A binder for hemerythrin from Clostridiaceae faces a site of mixed chemistry. Aromatic and aliphatic side chains from several helices and the N-terminus lie among acids, lysines and amides. The problem is to cover the nonpolar surface without leaving polar groups stranded away from water. All structures here are models, and every effect on binding is a prediction drawn from them.

Target sequence: MFRWDEVFSCKIARFDEQHRQLFLLANTLLDIIKSDQNADHYDEIVAALNALKDYTVHHFHAEESLMEQYGYPKLMSHRMQHKRFLAKVQEMLDQDVDQNQAEVSMELLTFLADWIQKHIMEVDSQYGAYLNDKGIY

Starting binder, 71 residues with two helices facing the target: SAVERLERKKRVVRKQMPRVLEMIIEASEVDSPRGAARVEFNMGYLRAFSEILREIEAEVEREKRRERERQ

Modelled complex:
């Protein structure tokens, strides 16, 4: 189970809520994988994977738009990290999910866990400090 | 067979464990509250793997019993 901790805050309330939503969506997928090992969860897995992808696109656009509005110096570096993440997600979704449900889901969850630690906890906190200096919380 | 499908799923789950263990080691090298929180985050994910593996193993045993009873 992925647990939110306040130490992970980027100090922007809107984006902290969006980061919590990413944790919720990841935990939903993990719960599907844990459930009834004899059942076929294809529809639920596809829905959860698409929900994760779609929410991530929404979240990245919101972050990049605010960084652009306030002239964040590292905007282009942040966009490149976002593009690399989305390319990896699309690569996983291009696999045959029907035949590889557990493999696609677990690979994505492990990739997301690693990305959360390296991006949200380390990189996003930098833009939070910048925006706080401009009066944004 | 059902047993073969469940054993394959077990291997998929186990395949992810080395990477999660690496993430714990990386987090433990960060001497800060963030490092400690990252260790707990990864431990939570690793505990989920243990739960999944136990459920699969239990179902493998149930399925093996069903196969014996059909003979």
């Amino acid at each position: 189970m992925f647990r939110w901790d306040e130490v992970f805050s980027c100090k922007i309330a809107r984006f902290d809520e969006q980061h919590r939503q990413l944790f919720l969506l990841a935990n939903t997928l993990l719960d599907i994988i844990k459930s009834d090992q004899n059942a076929d969860h294809y529809d639920e897995i596809v829905a959860a994977l698409n929900a994760l992808k779609d929410y991530t696109v929404h979240h990245f656009h919101a972050e990049e738009s605010l960084m652009e509005q306030y002239g964040y110096p590292k905007l282009m570096s942040h966009r490149m990290q976002h593009k690399r993440f989305l390319a990896k997600v699309q690569e996983m979704l291009d696999q045959d999910v029907d035949q590889n449900q557990a493999e696609v889901s677990m690979e994505l969850l492990t990739f997301l866990a690693d990305w959360i630690q390296k991006h949200i906890m380390e990189v996003d906190s930098q833009y939070g400090a910048y925006l706080n200096d401009k009066g944004i919380y | 067979s059902a047993v073969e499908r469940l054993e394959r799923k077990k291997r998929v789950v186990r395949k992810q464990m080395p990477r999660v263990l690496e993430m714990i080691i990386e987090a433990s090298e960060v001497d800060s509250p963030r490092g400690a929180a990252r260790v707990e985050f990864n431990m939570g994910y690793l505990r989920a793997f243990s739960e999944i593996l136990r459920e699969i193993e239990a179902e493998v045993e149930r399925e093996k019993r069903r196969e014996r009873e059909r003979q």

Edits always refer to the binder. Each trial is compared with the parent sequence, the best design up to that point.

## Trial 1

With K9R and V12I, predicted binding is weaker. In the binder's first helix, R9 keeps the lysine's hydrogen bond to target Q37 and adds one to its backbone, but leaves target A102. I12 meets the same target residues as valine: A102, E103 and M106. Binder E59 stops resting against target Q37, so the bulkier arginine may displace a neighbor. The parent sequence stays.

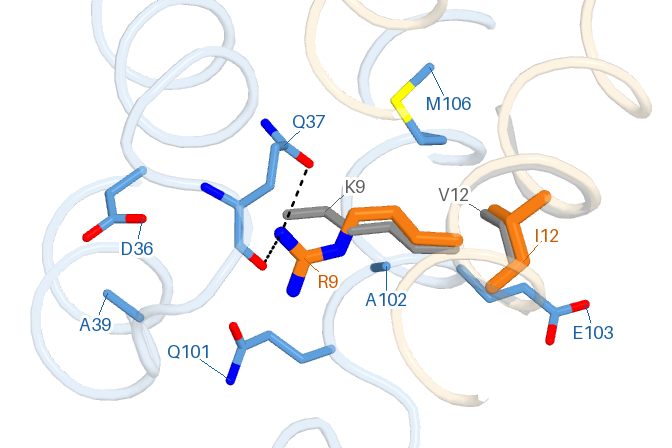
V12I and K9R near target Q37, A102, E103 and M106, with old side chains gray, new ones orange and target residues blue. These views use one predicted model apiece and draw its polar contacts as dashes; only those that persist from model to model count as bonds in the text.

## Trial 2

M23E with F41L ranks far lower, and no reliable bound arrangement emerges. In the parent sequence, F41 on the second helix fills a largely hydrophobic pocket formed by target F2, F8, F23, A113, I116 and Q117, while binder M23 lies against target A113 and D114. Leucine probably underfills the pocket, and glutamate would put an acid beside an acid. Either could contribute, and both are dropped.

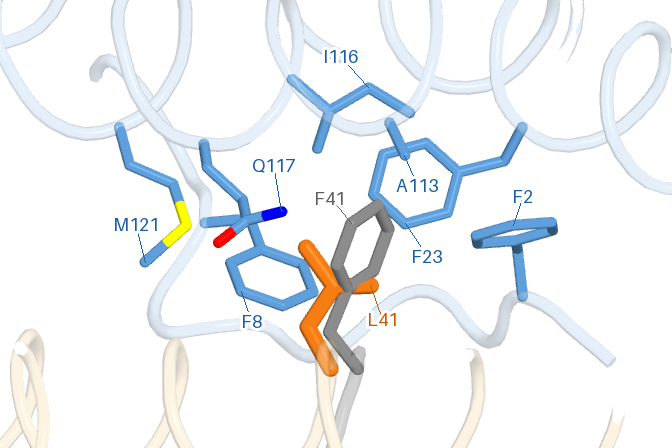
F41L with target F2, F8, F23, A113 and I116.

## Trial 3

Computed binding goes down with F41Y and E59Q. The tyrosine hydrogen-bonds to the backbone of target A113 and touches M121, but loses F23. Further along the helix, Q59 trades the glutamate's contacts with target N38 for backbone hydrogen bonds to target K34, S35 and Q37. Binder R5 also loses its bonds to that loop. The new polar contacts apparently do not repay the losses, and neither edit is kept.

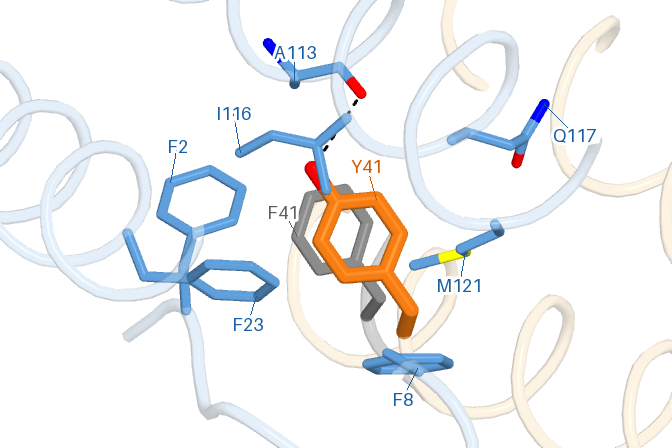
F41Y among target F8, F23, A113 and M121.

## Trial 4

The pair A27S and R66Q is predicted to impair binding. Binder position 27 only grazes target Q117 as either residue, and Q66 gives up the arginine's faint contact with target N38. Such small differences do not explain the result. The parent sequence is unchanged.

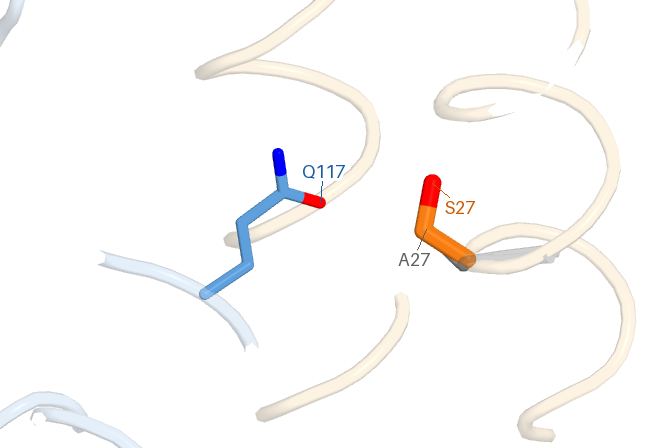
A27S beside target Q117.

## Trial 5

P33E and R34K together rank higher. At the start of the second helix, E33 settles against target V7, which proline hardly reached. Binder K34 loses the arginine's hydrogen bond to the V7 backbone, keeps the one to the target M121 backbone, and lies against both residues. The carbon stems of glutamate and lysine may suit this nonpolar edge, even though binder R38 loses its salt bridge to target E122. Both edits enter the parent sequence, with their separate shares unknown.

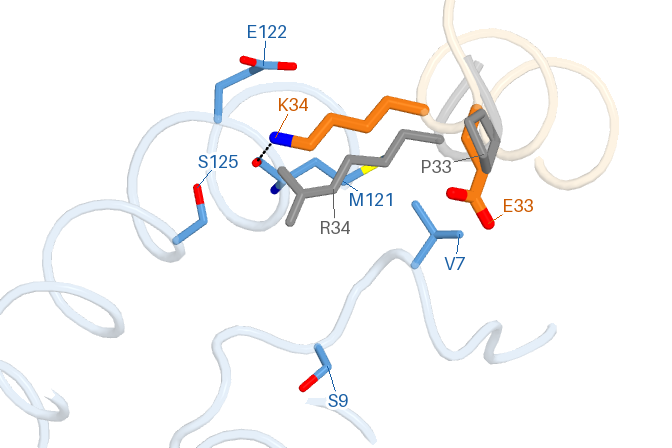
P33E and R34K near target V7, M121 and E122.

## Trial 6

Predicted binding is much weaker with L6F, V13L, E26M and F41M. Binder F6 stays on target Q37 and L13 makes firmer contact with target M106, but M26 cannot form the glutamate's salt bridge to target K118. Binder M41 touches target F2, Q117 and M121 while losing F8, F23, A113 and I116. A flexible chain seems a poor substitute for the ring, though the other edits may share the cost. None is kept.

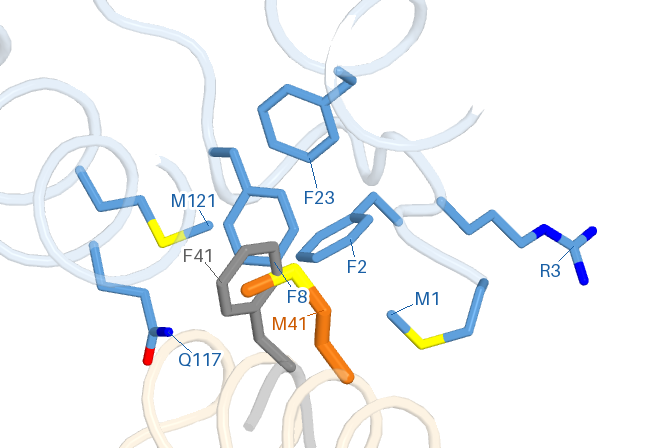
F41M with target F2, F8, F23 and M121.

## Trial 7

Q16K, F41Y, Y45S and A48Y send computed binding sharply down, leaving no dependable model of the complex. In the parent sequence, binder Y45 spans target F2, L30, L109, T110 and A113 and hydrogen-bonds to T110, as does binder Q16. Serine would leave most of that surface uncovered, and tyrosine at 48 may crowd target L30. These explanations remain guesses, and the set is discarded.

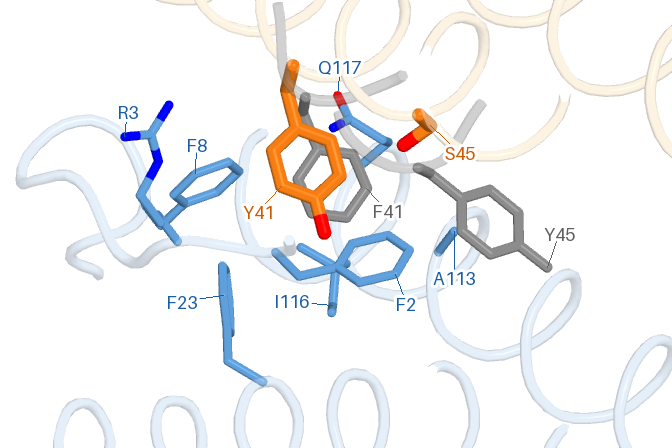
F41Y and Y45S near target F2, F8, F23 and A113.

## Trial 8

The combination of R38L, F41Q, A48V and E63Q ranks lower. Binder L38 adds contact with target F8 but cannot hydrogen-bond to target Q117 as arginine did. Q41 bonds to the target R3 backbone and retains only F2 and F8 from the pocket. Binder V48 extends from target L30 to K34, while Q63 has no lasting partner. The added nonpolar contact probably cannot make up for a partly vacated pocket. The parent sequence stands.

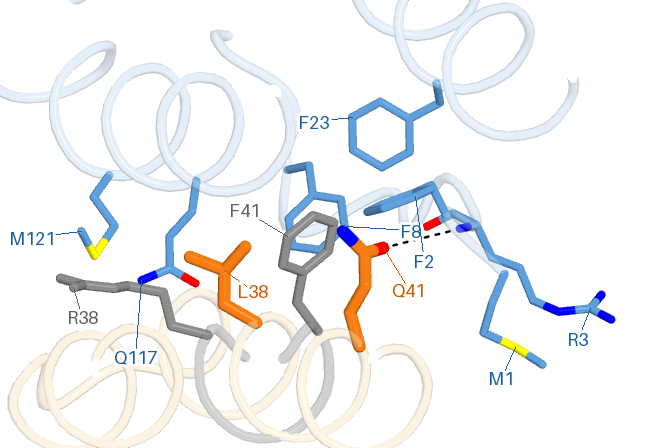
R38L and F41Q near target R3, F8, Q117 and M121.

## Trial 9

Q16R, K34H, E51K and E63K are predicted to weaken binding greatly. Binder R16 still lies over target M106 and E107 but loses the hydrogen bond to T110. H34 bonds to the target V7 backbone and lets go of M121. E51K replaces a salt bridge to target K34 with one lysine against another, a likely penalty. A new hydrogen bond from binder K63 to target N38 does not rescue the set, which is dropped.

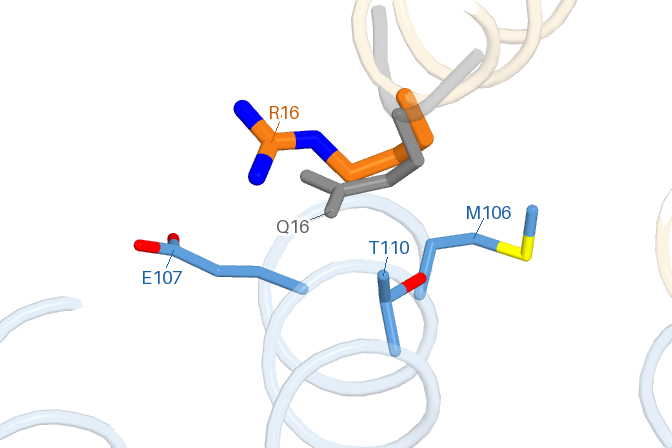
Q16R beside target M106, E107 and T110.

## Trial 10

With E33D, K34R, F41L and I52F, the design ranks far lower. The shorter D33 nearly loses target V7, while binder R34 and F52 keep their predecessors' partners. L41 retains only target F2 and Q117, consistent with leucine underfilling the pocket. Binder R19 also loses its salt bridge to target D114. No edit is carried forward.

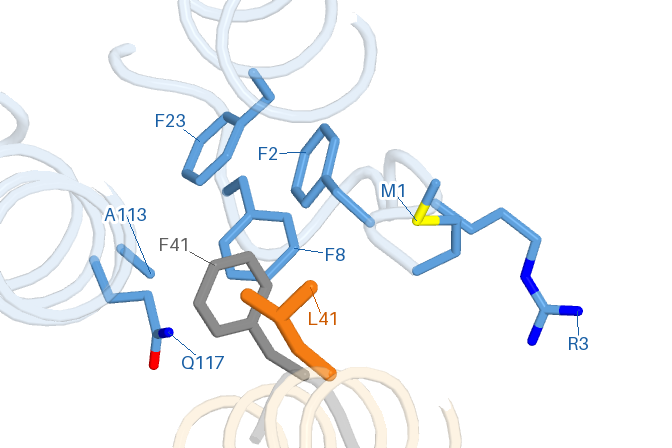
F41L near target F2, F8, F23 and Q117.

## Trial 11

L6F and A48D leave predicted binding about the same. Binder F6 covers target N38 as well as Q37. D48 keeps the alanine's contact with target L30 and adds a salt bridge to target K34 and a hydrogen bond to the target M1 backbone. An acid has good partners here, but binder I52 loses target I33 and binder E59 eases away from target N38, perhaps cancelling the gain. The parent sequence is retained.

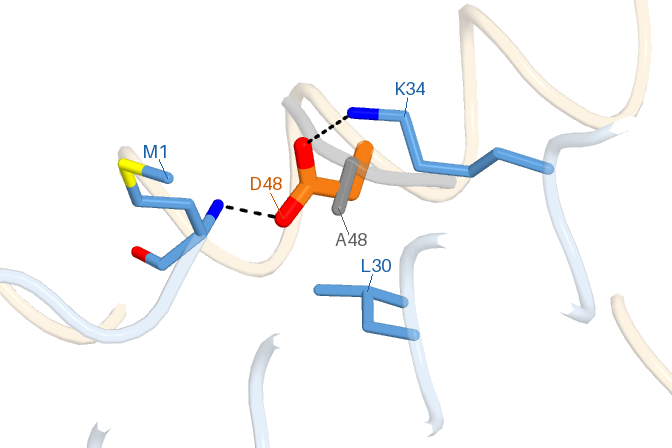
A48D with target M1, L30 and K34.

## Trial 12

Computed binding goes down steeply after Q16N and I56L. Binder L56 meets target Q37 just as isoleucine did. N16, one carbon shorter than glutamine, still hydrogen-bonds to target T110 but no longer reaches E107. Binder K15 loses its salt bridge to target E103, and binder Y45 loses target L30. The shorter amide may shift how the helices sit, though the pair does not isolate that effect. Both edits are dropped.

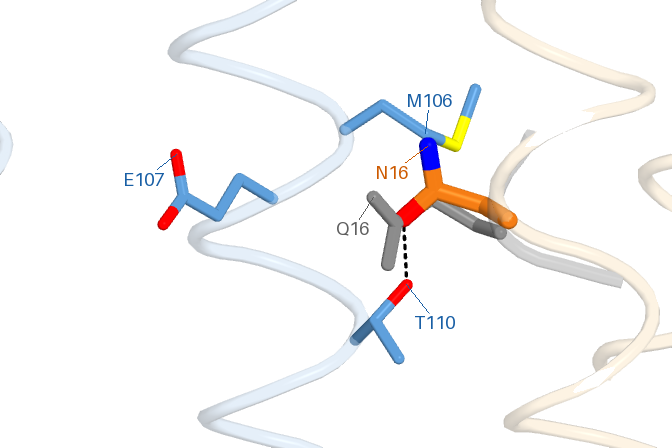
Q16N beside target M106, E107 and T110.

## Trial 13

R5T with E26K is predicted to impair binding. Binder T5 loses the arginine's hydrogen bond to the target Q37 backbone. E26K relieves an acid's proximity to target D114 but sacrifices the salt bridge to K118, and the lysine finds no stable partner. Binder R19 loses its bridge to D114 as well. Undoing these charge pairs plausibly costs more than it relieves, and the parent sequence stays.

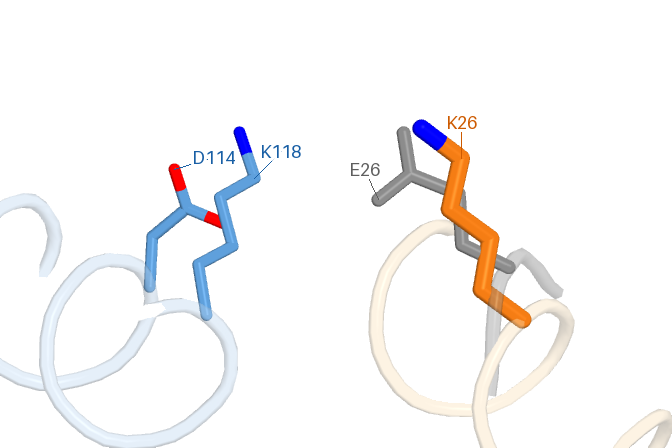
E26K near target D114 and K118.

## Trial 14

For V12H, A27Q, R47N and I56N, predicted binding is far weaker. Binder H12 keeps target A102 and E103, and Q27 still only brushes target Q117. N47 removes a positive charge near target R3, while N56 almost loses target Q37. The salt bridge from binder E26 to target K118 also disappears. Bulk at 12 or lost nonpolar contact at 56 may matter, but the contacts leave the size of the drop unclear. None is kept.

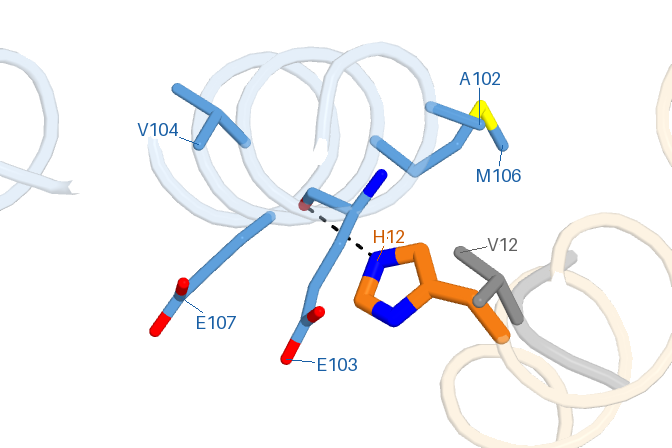
V12H near target A102, E103 and M106.

## Trial 15

L6G, E26N, F41W and E55V rank much lower. Binder W41 keeps all the phenylalanine's pocket partners and adds a hydrogen bond to the target A113 backbone. However, G6 loses target Q37 and may loosen the first helix, and N26 gives up the bridge to target K118. V55 remains marginal, like the glutamate before it. Tryptophan appears to fit, so the loss may arise elsewhere. The whole set is discarded.

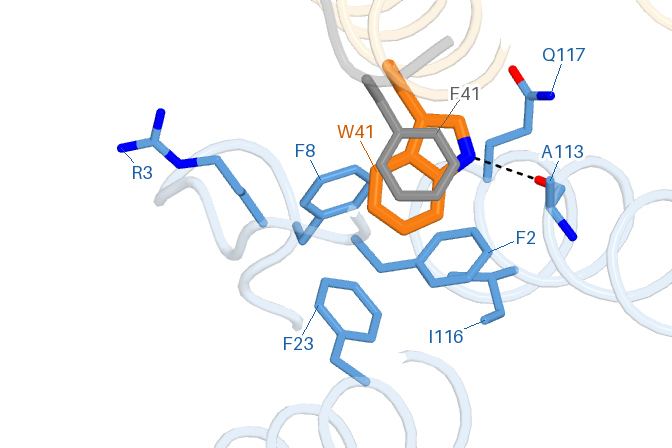
F41W among target F2, F8, F23, A113 and I116.

## Trial 16

V12S, A48D, R54A and I56L are predicted to strengthen binding. Binder D48 again bonds to the target M1 backbone and pairs with target K34, now lying against both that lysine and L30. S12 keeps target A102 and E103, L56 keeps target Q37, and position 54 stays clear of the target. Binder Q16 exchanges its hydrogen bond to target T110 for close contact.

Aspartate makes the clearest new interactions, but it brought no net gain in trial 11, so credit belongs to the group. The presence of I56L here also points suspicion toward Q16N in trial 12. All four edits join the parent sequence.

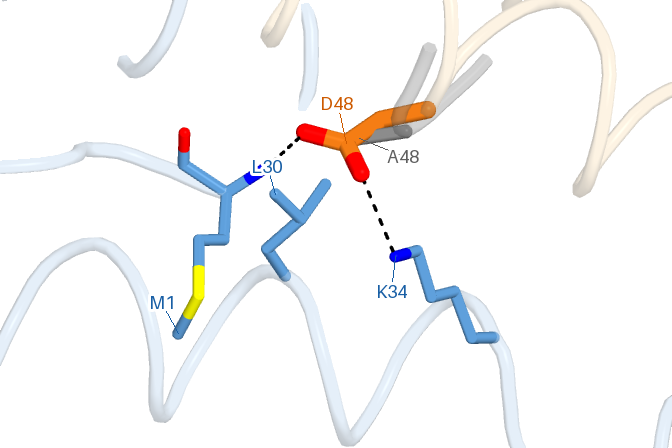
A48D between target M1, L30 and K34.

## Trial 17

With M23E and Y45N, computed binding goes down. Binder E23 gains a salt bridge to target K118 but sits near the like charge of D114. N45 only skims target F2 and A113, losing L109 and the hydrogen bonds to T110. A small polar residue probably leaves this nonpolar patch poorly covered. Neither edit is retained.

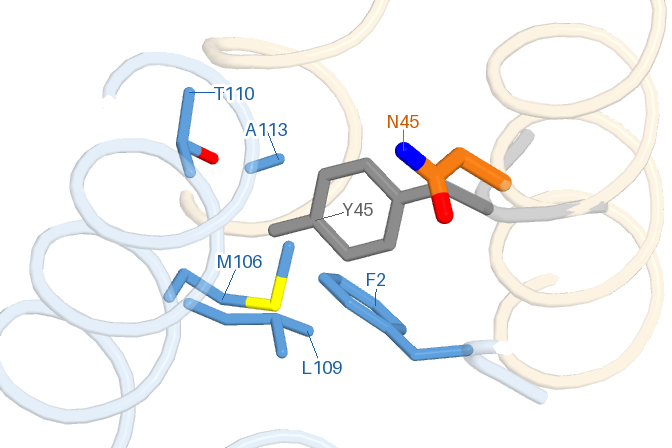
Y45N near target F2, L109, T110 and A113.

## Trial 18

L6F, F41Y, Y45L and D48E rank about level with the parent sequence. Binder F6 stays on target Q37, and E48 preserves the bonds to target M1 and K34. Y41 bonds to the target A113 backbone and gains M121, but loses F8 and Q117. L45 gives up target T110 and A113 yet still covers F2 and L109. This suggests that nonpolar bulk at 45 matters more than the hydroxyl, although the other edits may compensate. The parent sequence stays.

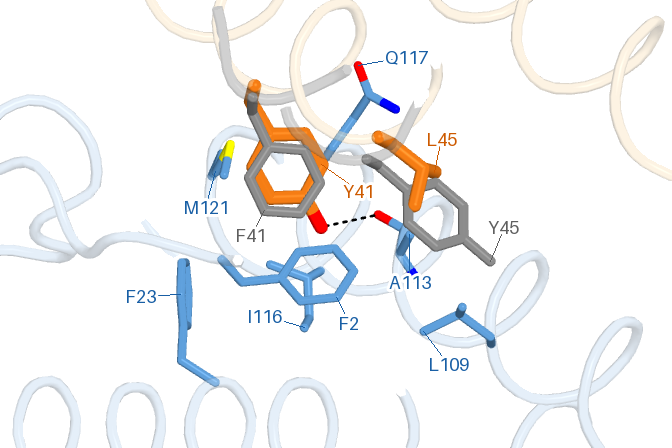
F41Y and Y45L with target F2, F23, L109 and A113.

## What this target wants

The best design comes from trial 16 and carries V12S, P33E, R34K, A48D, R54A and I56L. It ranks far higher than the start, and its interface is modeled with confidence.

Final binder: SAVERLERKKRSVRKQMPRVLEMIIEASEVDSEKGAARVEFNMGYLRDFSEILAELEAEVEREKRRERERQ

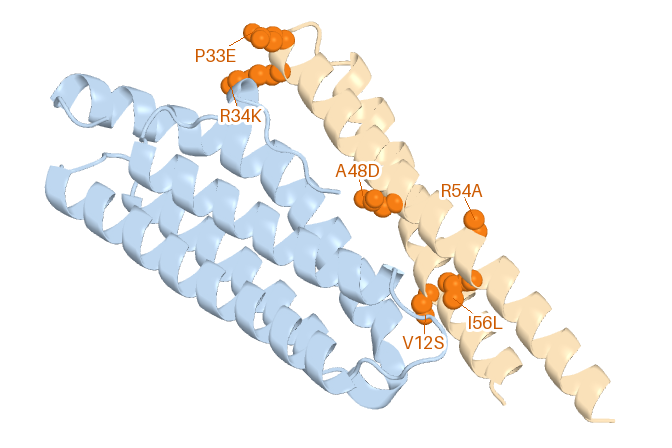
The final complex, with the target pale blue, the binder pale orange and side chains that differ from the start as orange spheres.

The predictions favor a hydrophobic center on the binder's second helix. Position 41 suits an aromatic ring in the pocket lined by target F2, F8, F23, A113 and I116: phenylalanine is retained, and tyrosine appears tolerable in some combinations. Position 45 suits tyrosine, or possibly leucine, over target F2 and L109.

Around that center, the models favor polar groups with matching partners. Acids at binder 48 and 51 pair with target K34, while binder K15, R19 and E26 pair with target E103, D114 and K118, respectively. Binder E33 and K34 cover the target's V7 and M121 edge, and binder Q16 spans target M106, E107 and T110. Binder R5, L6, K9, L56 and E59 hold the loop at target Q37 and N38.

The predictions disfavor designs with leucine, methionine or glutamine at 41, small polar residues at 45, replacements for Q16, or lysine in place of the acids at 26 and 51. Every trial combines edits, so these preferences are inferences about individual positions, and extra hydrogen bonds alone are a poor guide to which design ranks higher.